# A Nanobody Against a Bacterial Nuclear Transport Factor 2 Family Protein

The target is a bacterial protein of the nuclear transport factor 2 family. The site considered here is built mainly from loops, with contributions from helix and strand, and it mixes aromatic side chains with charged ones.

Target sequence: MKLQNVFIGVLCLACFTTVQAQSDKEQVQAAILDYVEGIYEVQPERIKRSVHPQLMKKGFWRPQDQSAYKDETVMTFDQLVELAGKWNAKGWLPEDAPKEIEIYDVLDKTAVAKLTAYWGVDYFHLAKYDDKWMITNVLWQSLPAQEKVAQND

Starting nanobody sequence: EVQLVESGGGLVQPGGSLTLSCAASGSFGIIPVMAWYRQAPGKKRELVAEITSVGKINYMDSVKGRFTISRDNAKNSVYLQMNSLRAEDTAVYYCAADALRSAFVGDLHWGQGTLVTVSS

Co-folded model of the target and the binder:
Amino acid sequence: MKLQNVFIGVLCLACFTTVQAQSDKEQVQAAILDYVEGIYEVQPERIKRSVHPQLMKKGFWRPQDQSAYKDETVMTFDQLVELAGKWNAKGWLPEDAPKEIEIYDVLDKTAVAKLTAYWGVDYFHLAKYDDKWMITNVLWQSLPAQEKVAQND
Amino acid sequence: EVQLVESGGGLVQPGGSLTLSCAASGSFGIIPVMAWYRQAPGKKRELVAEITSVGKINYMDSVKGRFTISRDNAKNSVYLQMNSLRAEDTAVYYCAADALRSAFVGDLHWGQGTLVTVSS
């Protein structure tokens, strides 16, 4: 059935509020899983259901050649859907690629979270539309190069 | 910066064999996809074979059964064993590394190329 919260024995109203908060947090996590697994597993429909069509995605990518980060890049919703169908289409991604999700805050209508993935770190803003949580903003970067690329040659 | 160093090209008679080698340096971790391309005079550069870091392999149709691609992930090295060589295999062979494609198409790095001549 449903799990009761830390408010056991206090108020039924508090239990309802806590259950809603857990459901919102679970939906936020599910949206972020759809995002990362949609890309890892080549399932662009998971992007379509978890990401708002007016997505604002930008980030800083550093090629593996240890060059400085490229200028800010921008990606639309349609470009992200296309990426999800191509990025791992050749099946090169290791099975142990990270999908670490940290949810910082979940309010009634907005949330903030972090994903650590194979490509780097994504910071998410999410919002709830008609009881559905969707990713509205991604600010991301590839991982810093300090330890790995010092071994040129 | 990923740097690719190729070796193993040369002159060989039809039906002969060659092994091409390529070592990558300057990469952060194991390179996701490594490949061999070739370009004959007056023709477009074409994919010959590719191999992923997890061992998935693709060949162009004309080399299946004759060429074998392999890699050493610890060294970020890729190899092309070419057997039963034909005159049409004559080309400059390029090692390629697709280092990462997080948000964009194409992060291919190229070697300088090594010439393979198949001539009787």

All structures described here, and all gains, losses and ties, are computational estimates rather than measurements. Residues are numbered sequentially along each chain, not by an antibody scheme.

In the starting model, binder residues P32, V33, T52, V54 and L100 gather around target W92, while binder E50 forms a salt bridge with target K90. The binder's CDR3 loop reaches target W87 and W140. This design is the first lead, and each variant is made from the current lead and compared with it.

## CDR1 at the rim

The first change, F28->I, replaces a binder ring that rests against target K148 with a branched aliphatic group. Computed against the current lead, the outcome is flat for binding, and the change is not kept. The binder shifts, and I28 lies against target Q64, perhaps trading one modest contact for another.

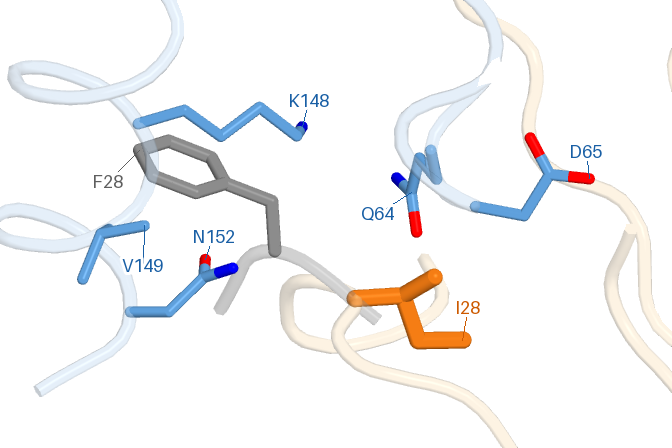
F28->I near target Q64, D65 and K148, with the old side chain in gray, the new one in orange and target residues in blue. Dashes in these pictures mark polar contacts in a single prediction; the text goes by what most predictions agree on, which may be fewer bonds.

F28->V puts a still smaller side chain in place of the ring beside target K148. It yields a binder predicted to grip about as firmly as the current lead, so F28 stays. The valine cannot be placed reliably, but the two ties suggest that the ring contributes little.

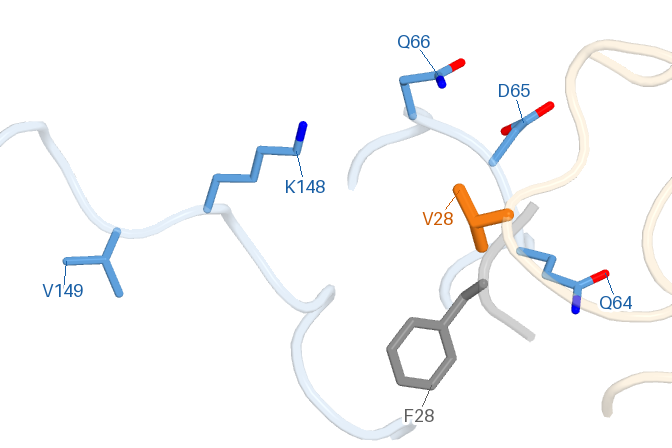
F28->V near target Q64, D65 and K148.

## CDR2 and its neighboring loops

E50->Y and T52->D together alter the binder's salt bridge to target K90 and a contact with target W92. What this variant does to predicted binding is reduce it, and the current lead stands. Its geometry is uncertain. Losing the charge pair could be costly, as could placing a carboxylate against a tryptophan, but the effects cannot be separated.

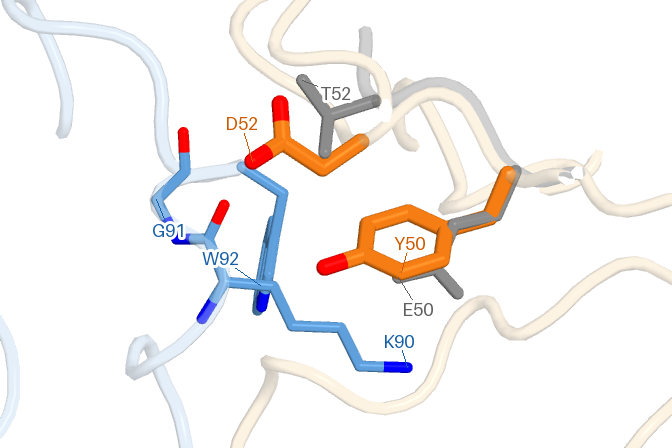
E50->Y and T52->D laid onto the earlier design's pose, with target K90, G91 and W92.

E50->D with T52->M shortens the acid facing target K90 and offers target W92 a longer, nonpolar neighbor. In the calculation this pair looks like a step backward, and it is dropped. No dependable structure shows why. Both paired variants remove binder T52, which may favor a compact, uncharged residue there, though neither tests that position alone.

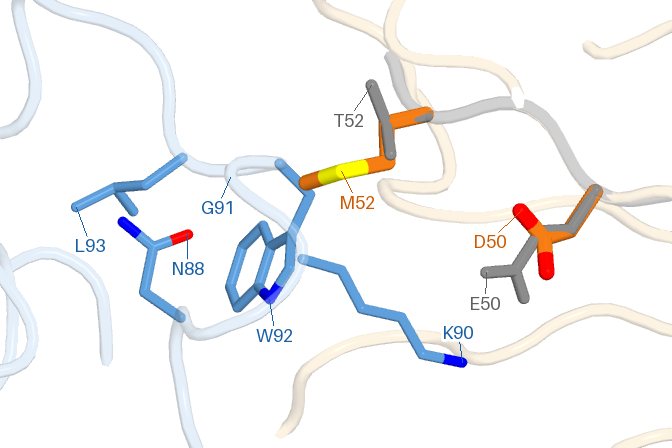
T52->M and E50->D laid onto the earlier design's pose, with target K90, W92 and L93.

V54->W enlarges a binder residue touching target W92, while F104->T removes a CDR3 ring that grazes target T73 and L83. The variant is predicted to be a weaker binder than the current lead and is set aside. Its contacts are unresolved, leaving crowding at position 54 and lost hydrophobic surface at position 104 as possible causes.

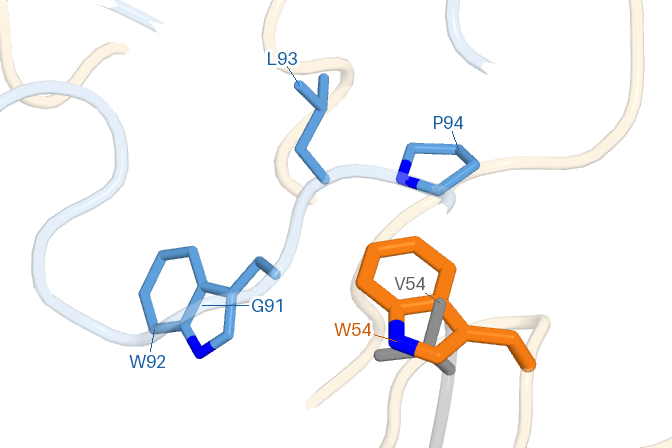
V54->W beside target G91, W92, L93 and P94.

A99->Y introduces a large ring in CDR3, where the binder's alanine only brushes target Q64. The computed outcome is negative for binding, so the current lead keeps A99. The tyrosine has no well-defined placement, and its bulk may be hard for the loop to accommodate.

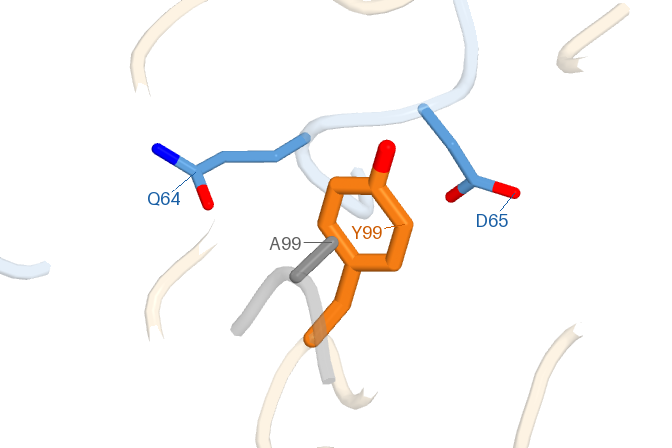
A99->Y near target Q64 and D65.

S53->N and K56->R preserve polarity and charge in CDR2. Binder S53 hydrogen-bonds to the backbone of target W92, and binder K56 lightly touches target K90 and G91. The pair yields a binder expected to hold about as firmly as the current lead, and neither change is adopted. The new contacts are uncertain, although a tie is consistent with such conservative chemistry.

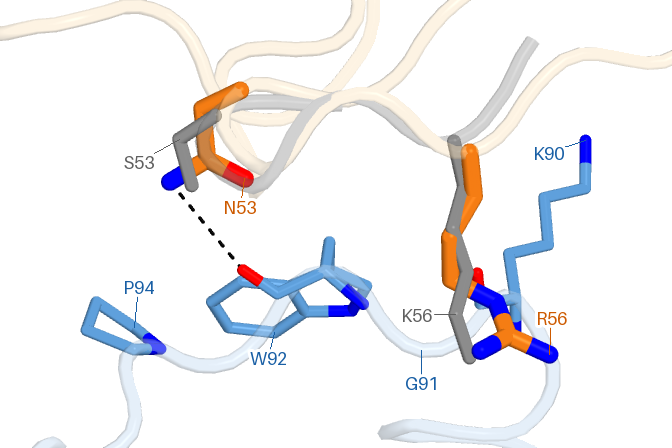
K56->R and S53->N with target K90, G91, W92 and P94.

G26->T alters a CDR1 glycine at the fringe of target Q64 and D65, and K56->Y replaces the binder lysine near target K90 and G91. Their modelled effect is to reduce binding relative to the current lead, so both are discarded. Without a trustworthy structure, lost glycine flexibility cannot be distinguished from a poorly fitting tyrosine.

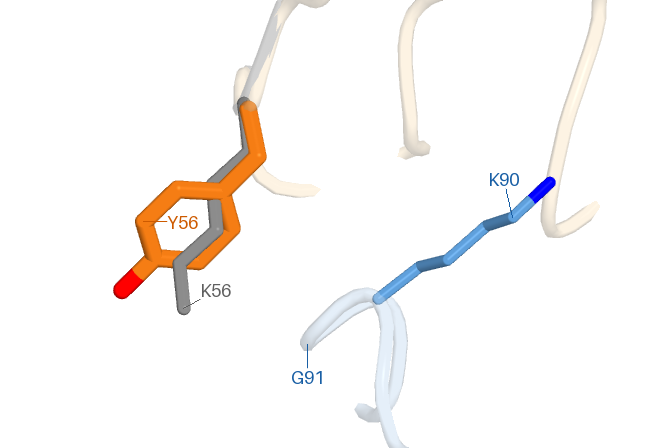
K56->Y laid onto the earlier design's pose, with target K90 and G91.

S53->M exchanges the binder serine that hydrogen-bonds to the backbone of target W92 for a flexible, nonpolar residue. By prediction, this variant looks like a large improvement, and it becomes the current lead. The binder settles into a different position, with M53 against target W92 and P94. Methionine can mold itself to both rings, and the surface it buries probably outweighs a hydrogen bond that must compete with water.

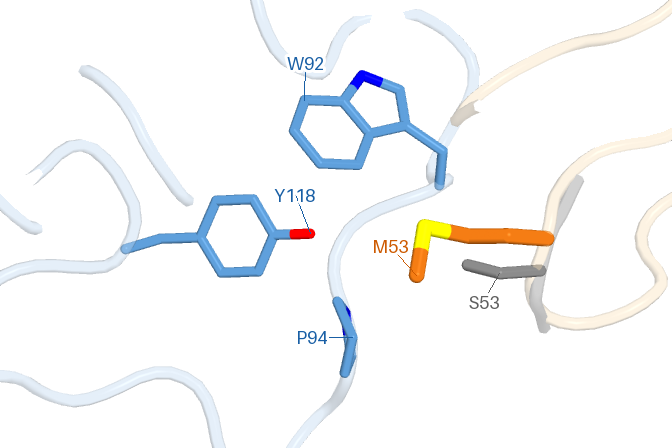
S53->M with target W92, P94 and Y118.

## The CDR1 rim and the CDR3 face

With M53 in place, binder F28 rests against target D65, and F28->V is tested in this setting. The variant is essentially no different from the current lead in predicted binding and is not kept. V28 only skims target Q64 and D65, again suggesting that close contact here matters little.

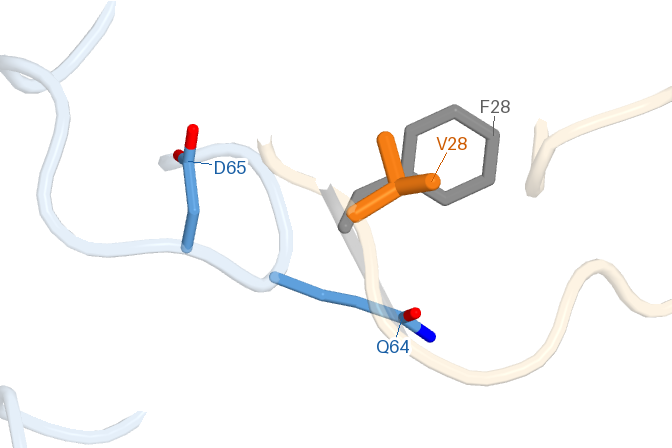
F28->V near target Q64 and D65.

F28->I is now combined with D98->E. The first change removes the binder ring at target D65, and the second lengthens a CDR3 acid that has no consistent target contact. Computed against the current lead, the outcome is positive for binding, and both changes are carried forward.

Binder E98 forms a salt bridge with target K90, while I28 just reaches target Q64. The binder also moves: its I30 meets target Y118, and its A103 contacts target W140 and makes a backbone hydrogen bond to target W87. Contacts from binder V33 to target W92 and from binder V105 to target K86 are lost. Glutamate's longer reach is a plausible explanation, since F28->I was neutral earlier, but no variant isolates D98->E.

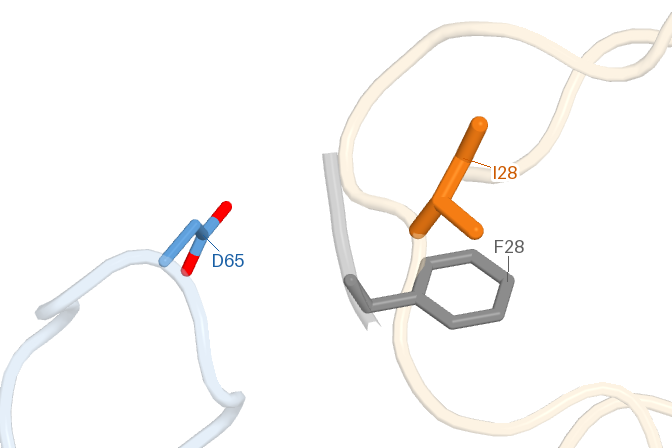
F28->I beside target D65.

L100->W enlarges a binder residue in light contact with target W61 and W92. It yields a binder predicted to grip less firmly than the current lead, so L100 stays. The new ring lies against target L83 and W87, and binder I30 and R101 gain contacts with target W92 and W61, respectively. However, binder S102 loses its contact with target W61, binder F104 its contact with target L83, and binder A103 its hydrogen bond to target W87. The tryptophan appears to make room for itself at the expense of the loop's fit.

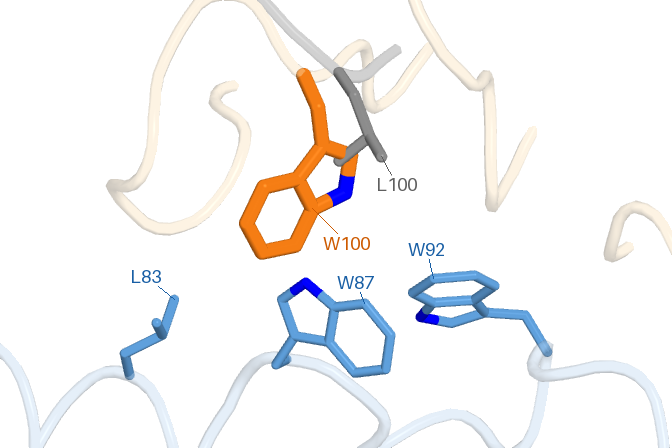
L100->W with target L83, W87 and W92.

G106->I adds a side chain where the binder's CDR3 makes no lasting contact with the target. What this does to computed binding is improve it, and the variant becomes the current lead. I106 nestles against target W87 and W92, and binder E98 now lies closely along target K90. The isoleucine probably fills vacant space beside the two aromatic rings.

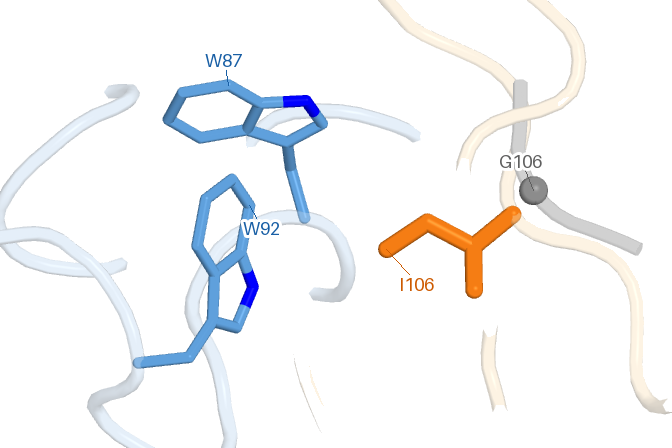
G106->I with target W87 and W92.

## Around the target loop from K90 to P94

E50->D, this time alone, shortens a binder residue that both lies against target K90 and pairs with its charge. The prediction looks like a wash, and the current lead retains E50. D50 gives up the close packing but keeps the salt bridge, so charge seems more important than length. This hints that T52->M caused the earlier paired loss, although the background differs.

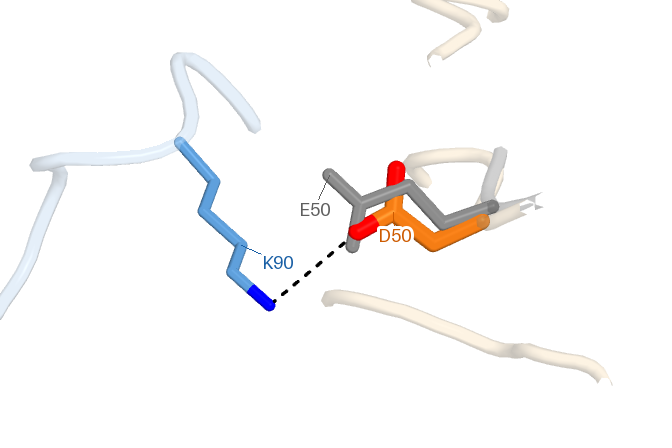
E50->D beside target K90.

V54->I adds one carbon to a binder side chain touching target W92 and P94. The variant is expected to bind about as well as the current lead and is not adopted. I54 keeps those contacts and also reaches target L93, an addition that apparently brings little net benefit.

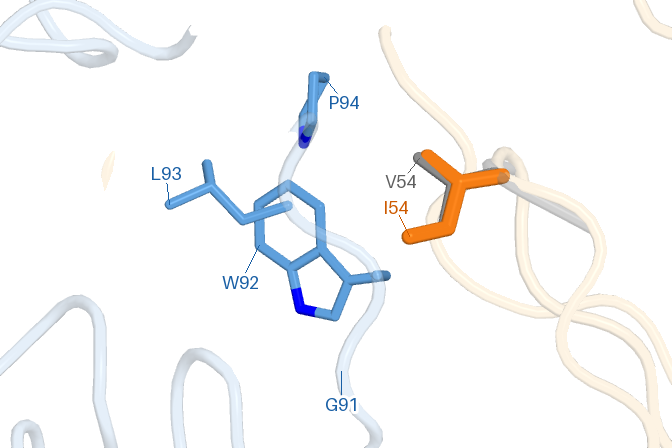
V54->I with target G91, W92, L93 and P94.

V33->E places an acid where a CDR1 valine of the binder rests against target K90. The computed outcome is negative for binding, and the current lead keeps V33. E33 does contact the lysine and form a salt bridge, but binder E50 and E98 lose their close packing against it. Another carboxylate probably crowds and repels the acids already there.

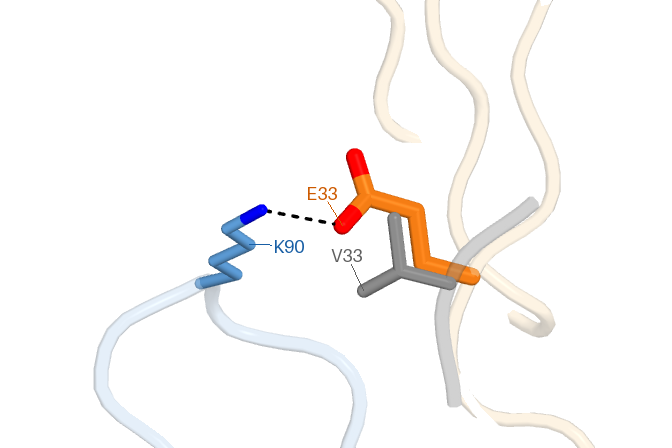
V33->E beside target K90.

## The whole interface

The best design of the series carries F28->I, S53->M, D98->E and G106->I. It is predicted to bind far better than the start, and its interface is modelled with confidence.

Final nanobody sequence: EVQLVESGGGLVQPGGSLTLSCAASGSIGIIPVMAWYRQAPGKKRELVAEITMVGKINYMDSVKGRFTISRDNAKNSVYLQMNSLRAEDTAVYYCAAEALRSAFVIDLHWGQGTLVTVSS

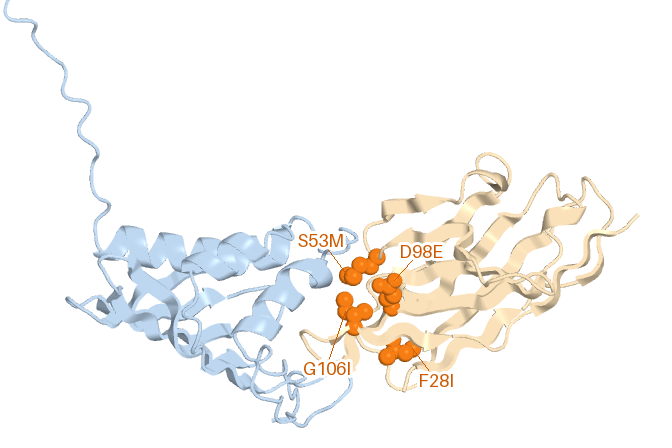
The final complex, with the target in pale blue, the binder in pale orange and side chains that differ from the start as orange spheres.

The predictions favor a binder that surrounds target W92 with largely nonpolar surface, supplied by binder P32, T52, M53, V54 and I106. The clearest evidence supports methionine at position 53, which also covers target P94, and isoleucine at 106, which also covers target W87. Valine and isoleucine serve about equally at 54. Target K90 is best met by either acid at binder position 50, probably glutamate at 98, and a nonpolar valine at 33.

In CDR3, the models favor small residues at 102 and 103 against target W61, with the backbone hydrogen bond to target W87 intact. Binder F104 sets its ring among target K57, M75, L83, W87, W119 and W140, although these three binder positions are never tested individually. Position 28 tolerates smaller hydrophobic residues. The predictions argue against large aromatic rings at binder positions 99 and 100, and against a further acid at 33 beside a target lysine that already has its partners.